Designing a minibinder against a bacterial DUF192 domain-containing protein

Target sequence: MIGTPRLYHTTSGACLAERLEIANTAWTRLCGLMFRRALAQGHALWIRPCNGVHTFWMRFAIDVVYLDREMRIVKLIENLRPFRLTMPQRAARSVIELPAHTIVQTGIQLGDQLRAVREGA

Starting binder sequence: NQFPYFNPEMDEEMARRFVEEFLEVTREMAREQGMSEREIERRNAEQRPELREYIRFLRREEEEEEAQ

The two are predicted to dock like this:
Amino acid sequence: MIGTPRLYHTTSGACLAERLEIANTAWTRLCGLMFRRALAQGHALWIRPCNGVHTFWMRFAIDVVYLDREMRIVKLIENLRPFRLTMPQRAARSVIELPAHTIVQTGIQLGDQLRAVREGA
Amino acid sequence: NQFPYFNPEMDEEMARRFVEEFLEVTREMAREQGMSEREIERRNAEQRPELREYIRFLRREEEEEEAQ
């Protein structure tokens, strides 16, 4: 079985998500987590390319991490509530959406490095 | 979820068409989820100010590019 990637905070070595789903088509990037009941702990959505996010039609709040091309954190948004639209981030090339409160729980900060790791690669 | 700021070819006309299609498609999706028409209209009204800011942002970007 080919597993989904895991998301690591390179700075601390912590695993931020054990199941990193990828949205890399126009439709999946737009829809993302719309209408879903929840984003489970240990799950995340990596949207690429992306420099701006919406939470229209979402049922729960999320934490948002904006990443540059090297997956370095250039912006963090905690507890982004449904039915919001963010301003674009010119330095961002992708975004990871995490369960609400993950940022405060893990202590990740601007400038920190993230890495997606697929087992068996 | 991505909003199409990343698409450098998006202009105001394309954005207005996108917003109209987004509202239409998501209204149909919400009906499939069992939402009442009243709830759908309330949510659409909640989204409209955000969508207007998106269009205004793209218009400002277009004007800045033409001025250069």

All structures here are computed, and the effect of each substitution is inferred from those predictions rather than measured.

Q: What does Phe3Tyr, in the binder's N-terminal loop, do to the starting design?

A: Predicted affinity falls. Phe3 lies against the target's His54 and Leu85, and its backbone hydrogen-bonds to that of the target's Gly52. With tyrosine, the complex cannot be modelled reliably. The added hydroxyl may be hard to accommodate here, though no dependable structure shows this. The starting design remains the running best.

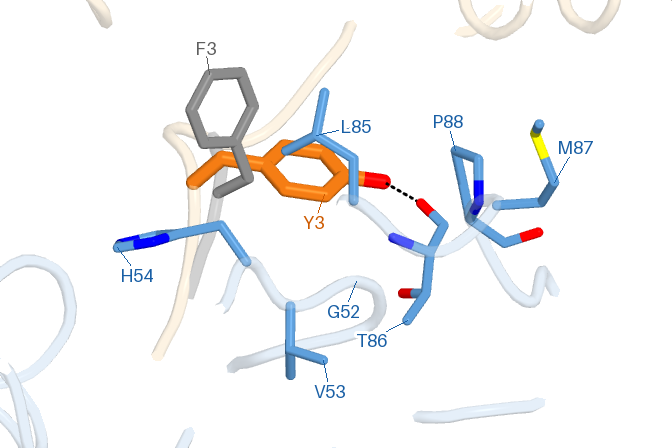
Phe3Tyr near the target's Gly52, His54 and Leu85, with the old side chain in gray, the new one in orange and target residues in blue. The close-ups each come from a single predicted structure, whose polar contacts are dashed; the discussion ignores those that don't recur across predictions.

Q: How does Gln33Arg + Tyr54Ile, with a substitution in each binder helix, compare?

A: This design ranks lower and is set aside. Gln33 rests on the target's Phe35 and Tyr54 on the target's Leu85, while the variant has no trustworthy placement. One substitution adds a positive charge and the other removes an aromatic ring, and either or both could be responsible.

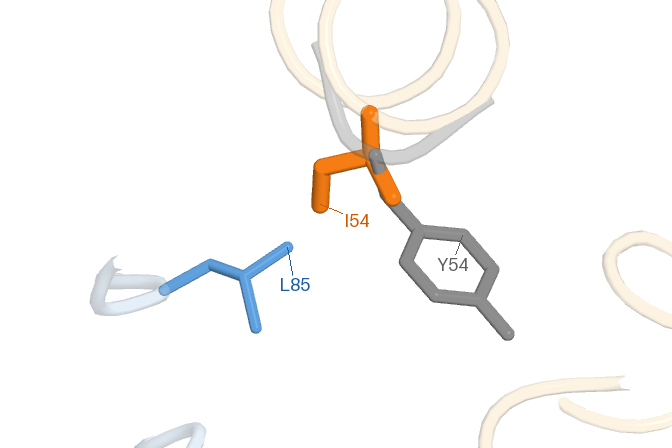
Tyr54Ile beside the target's Leu85, with the variant laid onto the earlier design's pose.

Q: What about Phe57Ile, in the binder's second helix?

A: It is predicted to be harmful, so Phe57 stays. The phenylalanine covers the target's Met87 and Pro88, whereas the isoleucine design yields no reliable arrangement. Both side chains are hydrophobic, which suggests that shape matters: flat aromatic rings often stack well against proline.

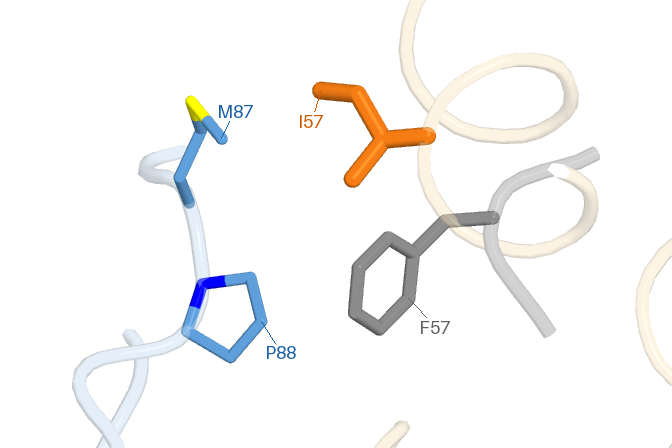
Phe57Ile with the target's Met87 and Pro88.

Q: What happens with Leu58Tyr, one position further along?

A: The modelled interaction gets stronger, and this design becomes the running best. Neither leucine nor tyrosine keeps a steady contact with the target, and elsewhere the binder's Gln47 loses its hydrogen bond to the target's Trp57. The contacts do not explain the gain.

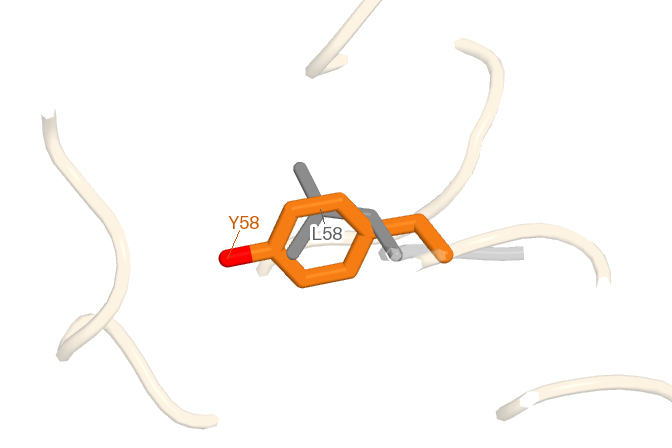
Leu58Tyr, with no target residue close enough to be drawn.

Q: With Tyr58 in place, how does Gln47Met in the second helix fare?

A: Predicted affinity rises, and Met47 is carried forward. Gln47 touches the target's Phe56 and Phe83; methionine keeps those contacts and also reaches the target's Trp57. A flexible, nonpolar chain plausibly suits this aromatic cluster better than an amide that no longer hydrogen-bonds to it.

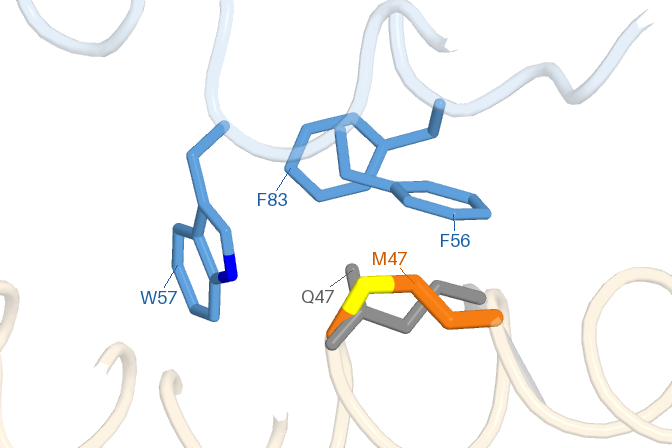
Gln47Met among the target's Phe56, Trp57 and Phe83.

Q: Back in the N-terminal loop, what is the effect of Tyr5Ile?

A: The modelled interaction gets weaker, and Tyr5 is retained. Tyrosine sits against the target's Gly52 and Pro88 and hydrogen-bonds to the backbone of the target's Thr86. Isoleucine makes no lasting contact, probably because it is shorter and has neither a ring nor a polar tip.

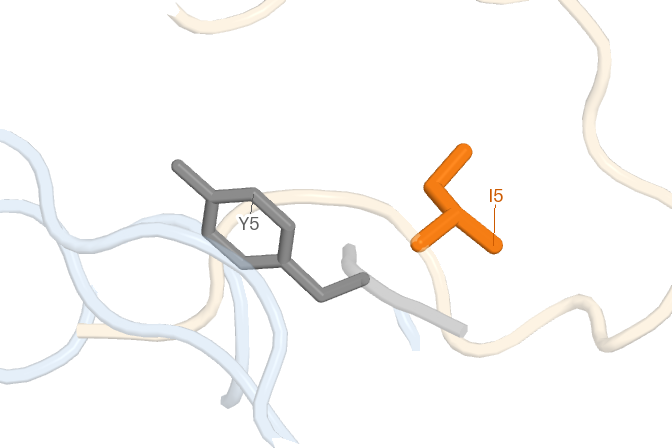
Tyr5Ile, with the old binder laid onto the new pose and no target residue close enough to be drawn.

Q: Where does Val25Gly, in the first helix, leave the design?

A: It ranks about level with the running best and is not adopted. Val25 touches the target's Trp27, a contact that disappears with the side chain. It apparently contributes little, since the prediction tolerates even glycine, which usually destabilizes helices.

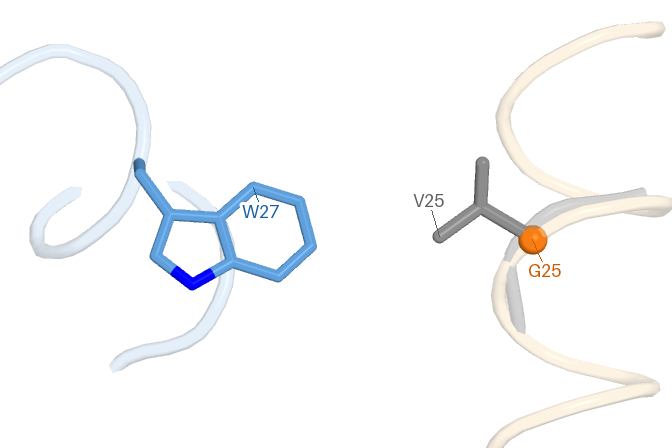
Val25Gly next to the target's Trp27.

Q: And Phe22Asn, a turn earlier in the same helix?

A: Predicted affinity falls sharply, so Phe22 stays. Its ring nestles among the target's Leu30, His54 and Phe56, whereas asparagine only grazes Leu30. Other contacts shift too: the binder's Pro4 meets the target's Gly52 and Pro88, while the binder's Phe3 leaves the target's Phe56. A small polar group probably cannot fill this largely hydrophobic site or support the loop beside it.

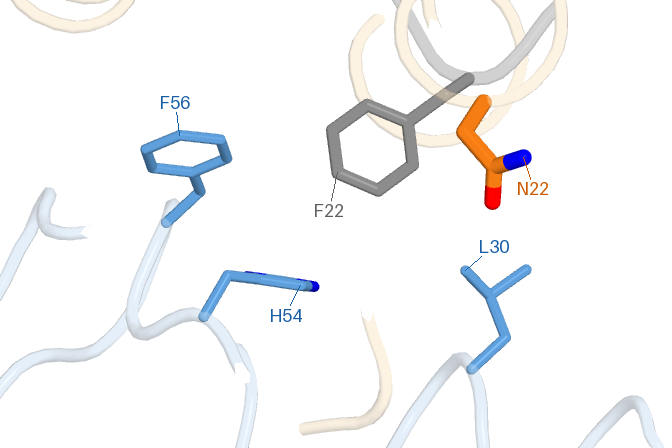
Phe22Asn with the target's Leu30, His54 and Phe56.

Q: What does Phe57Lys do?

A: The design ranks lower and is dropped. In the running best, Phe57 rests on the target's Pro88; lysine touches the target's Met87 instead. The binder's Tyr5 also loses its contact with the target's Gly52 and its hydrogen bond to the target's Thr86. As with isoleucine, the missing ring is a likely cause.

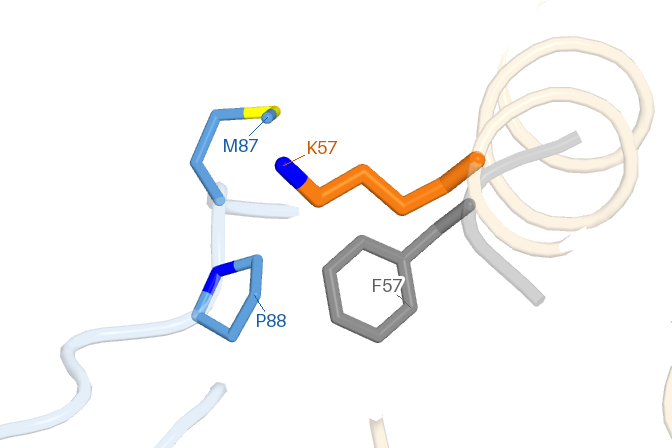
Phe57Lys beside the target's Met87 and Pro88.

Q: How does Phe57Tyr compare?

A: It is predicted to be harmless, with no clear gain, so the running best keeps phenylalanine. Tyrosine preserves the contact with the target's Pro88 and also touches the target's Met87. This supports the inference that the position needs an aromatic ring. A hydroxyl is tolerated here, unlike at binder position 3.

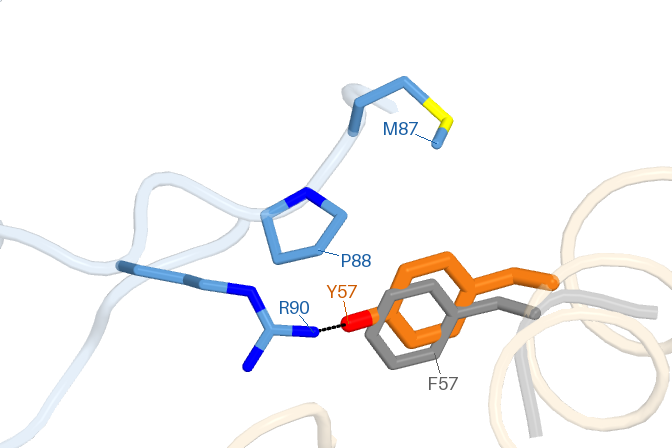
Phe57Tyr with the target's Met87, Pro88 and Arg90.

Q: What follows from Met47Tyr?

A: The modelled interaction gets much weaker, and Met47 stays. Tyrosine touches the same target residues, Phe56, Trp57 and Phe83, and even hydrogen-bonds to Trp57, while the binder's Glu46 loses contact with the target's Phe83. These contacts hardly account for so large a drop. A bulky, rigid ring may fit poorly where slender methionine can adapt.

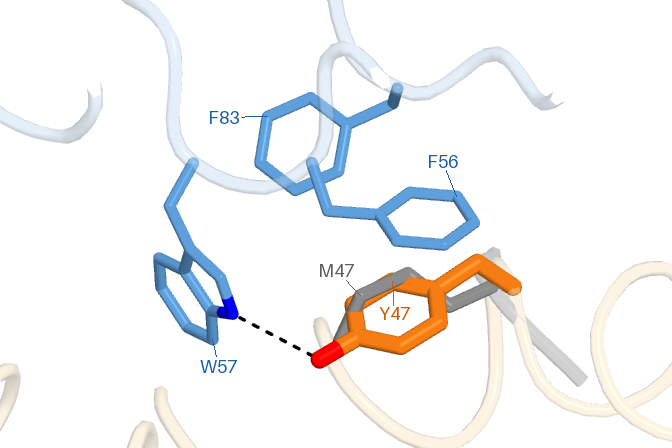
Met47Tyr among the target's Phe56, Trp57 and Phe83.

Q: What is the effect of Phe3Leu + Phe57Glu?

A: Together they are predicted to be very harmful, and neither is kept. Leu3 retains the backbone hydrogen bond to the target's Gly52 and stays near the target's His54 and Leu85, but loses the target's Phe56. Glu57 touches the target's Met87 in place of Pro88, and the binder's Tyr5 lets go of the target's Gly52, Thr86 and Pro88. Losing either ring could matter, and this design cannot separate their effects.

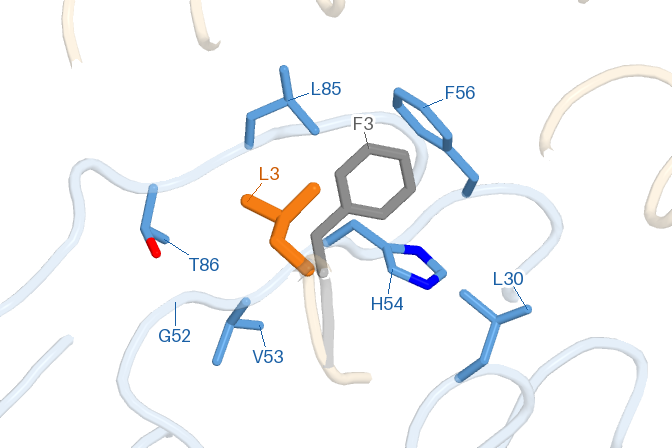
Phe3Leu with the target's Gly52, Val53, His54, Phe56 and Leu85.

Q: How does Gln2His + Glu50Gln, in the N-terminal loop and second helix, fare?

A: Predicted affinity rises, and both substitutions join the running best. His2 keeps glutamine's hydrogen bonds to the target's Arg29 and its packing against the target's Arg29 and Cys50, but drops a hydrogen bond to the backbone of the target's Pro49.

Gln50 still lies against the target's Phe56 and Arg84. It gives up glutamate's salt bridge to that arginine and hydrogen-bonds to the target's backbone at Phe83 as well as Leu85. An amide can both donate and accept hydrogen bonds, which may suit this stretch of backbone, but neither substitution can be credited alone.

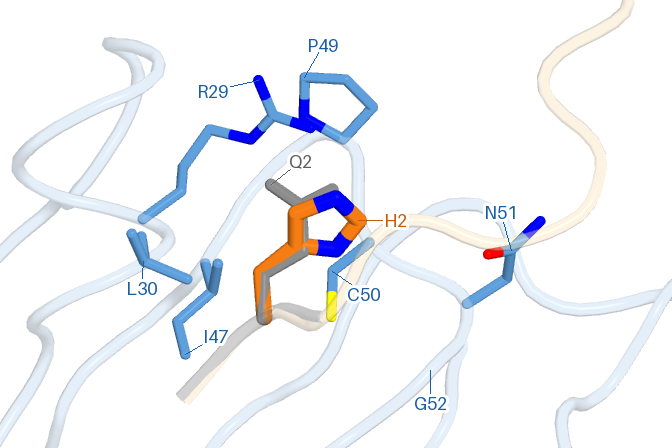
Gln2His near the target's Arg29, Pro49 and Cys50.

Q: What about Arg38Glu + Glu62Ala, toward opposite ends of the second helix?

A: Predicted affinity is essentially unchanged, and the pair is not carried forward. Neither position contacts the target consistently, before or after, which probably explains why the altered charges matter so little. A new contact between the binder's Phe18 and the target's Leu30 brings no evident benefit.

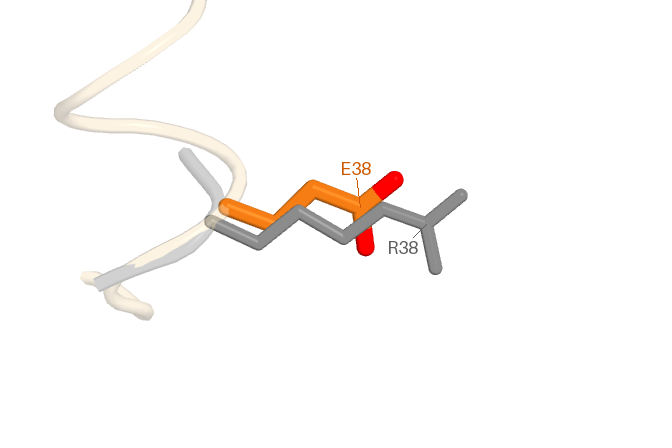
Arg38Glu, with no target residue close enough to be drawn.

Q: What does Phe3Leu do on its own?

A: This design ranks far lower and is discarded. In the running best, Phe3 fits against the target's Leu30, His54, Phe56 and Leu85. Leucine loses that packing and keeps only the backbone hydrogen bond to the target's Gly52. The binder's Asn1 also loses its hydrogen bond to the target's Cys31, and the binder's Tyr5 leaves the target's Gly52 and Pro88. Taken with the tyrosine result, this suggests that a plain phenyl ring fits the site closely and steadies the loop.

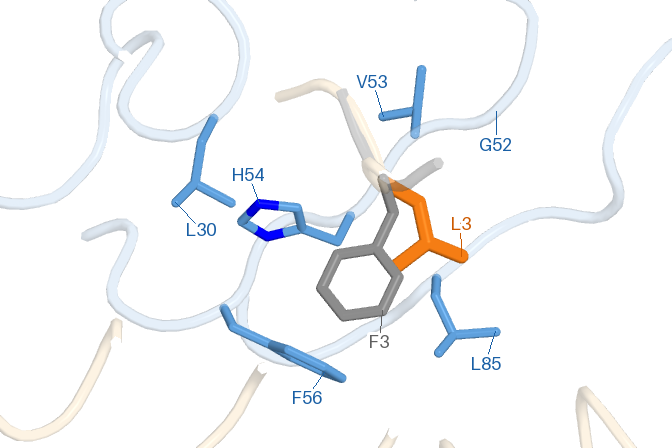
Phe3Leu with the target's Leu30, Gly52, His54, Phe56 and Leu85.

Q: How does Phe3Leu + Arg43Gln compare with the running best?

A: The modelled interaction is much weaker, and both substitutions are left behind. Besides removing the Phe3 ring, this design shortens the binder's Arg43, which lies along the target's Trp57 and Phe83. No dependable pose emerges. Phe3Leu alone already causes a large predicted loss, so the effect of Arg43Gln remains unknown.

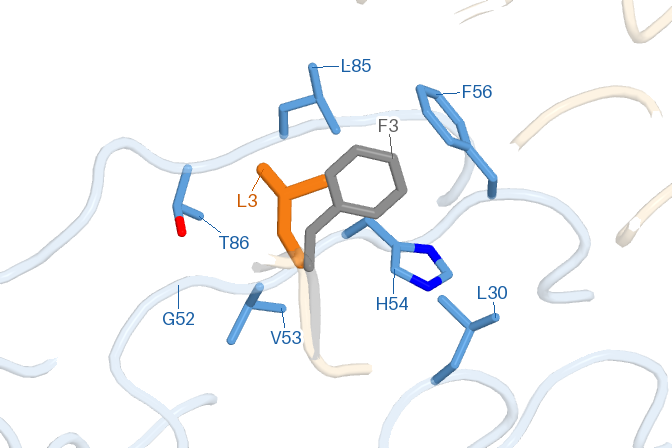
Phe3Leu near the target's Leu30, His54, Phe56 and Leu85.

Q: What happens with Tyr54Val, in the second helix?

A: Predicted affinity falls steeply, and Tyr54 is kept. Tyrosine lies against the target's Leu85, which valine scarcely reaches, and a new contact between that leucine and the binder's Gln50 does not compensate. A short, branched side chain probably cannot cover this hydrophobic spot, a reading that also fits the earlier design containing Tyr54Ile.

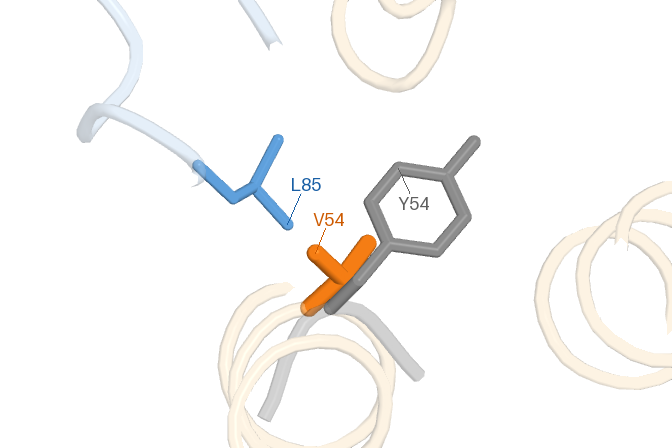
Tyr54Val beside the target's Leu85.

The best design overall carries Gln2His + Gln47Met + Glu50Gln + Leu58Tyr. It ranks far higher than the starting design, and its interface is predicted with confidence.

Final binder sequence: NHFPYFNPEMDEEMARRFVEEFLEVTREMAREQGMSEREIERRNAEMRPQLREYIRFYRREEEEEEAQ

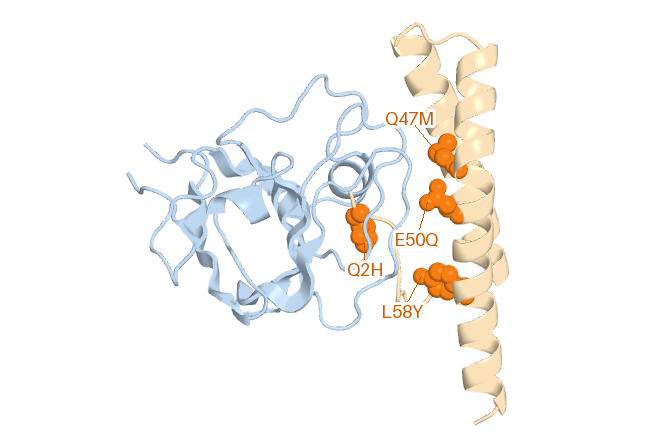
The whole final complex, with the target in pale blue, the binder in pale orange and side chains that differ from the start as orange spheres.

For this target, the predictions favor a binder that covers its hydrophobic surface with well-fitted side chains. Phenylalanines at binder positions 3 and 22 carry the patch around the target's Leu30, His54 and Phe56. The binder's Tyr54 covers the target's Leu85, while the binder's Tyr5 and a phenylalanine or tyrosine at position 57 meet the target's Pro88. Among the target's Phe56, Trp57 and Phe83, flexible methionine is the preferred side chain at binder position 47.

The predictions also favor His2 and Gln50 as a pair, hydrogen-bonding respectively to the target's Arg29 and to its backbone at Phe83 and Leu85, and they favor Tyr58 for reasons the contacts leave open. Binder positions 25, 38 and 62 appear tolerant of the changes tried. The predictions argue against trading the interface rings at binder positions 3, 5, 22, 54 and 57 for nonaromatic side chains, and against tyrosine at position 3 or 47.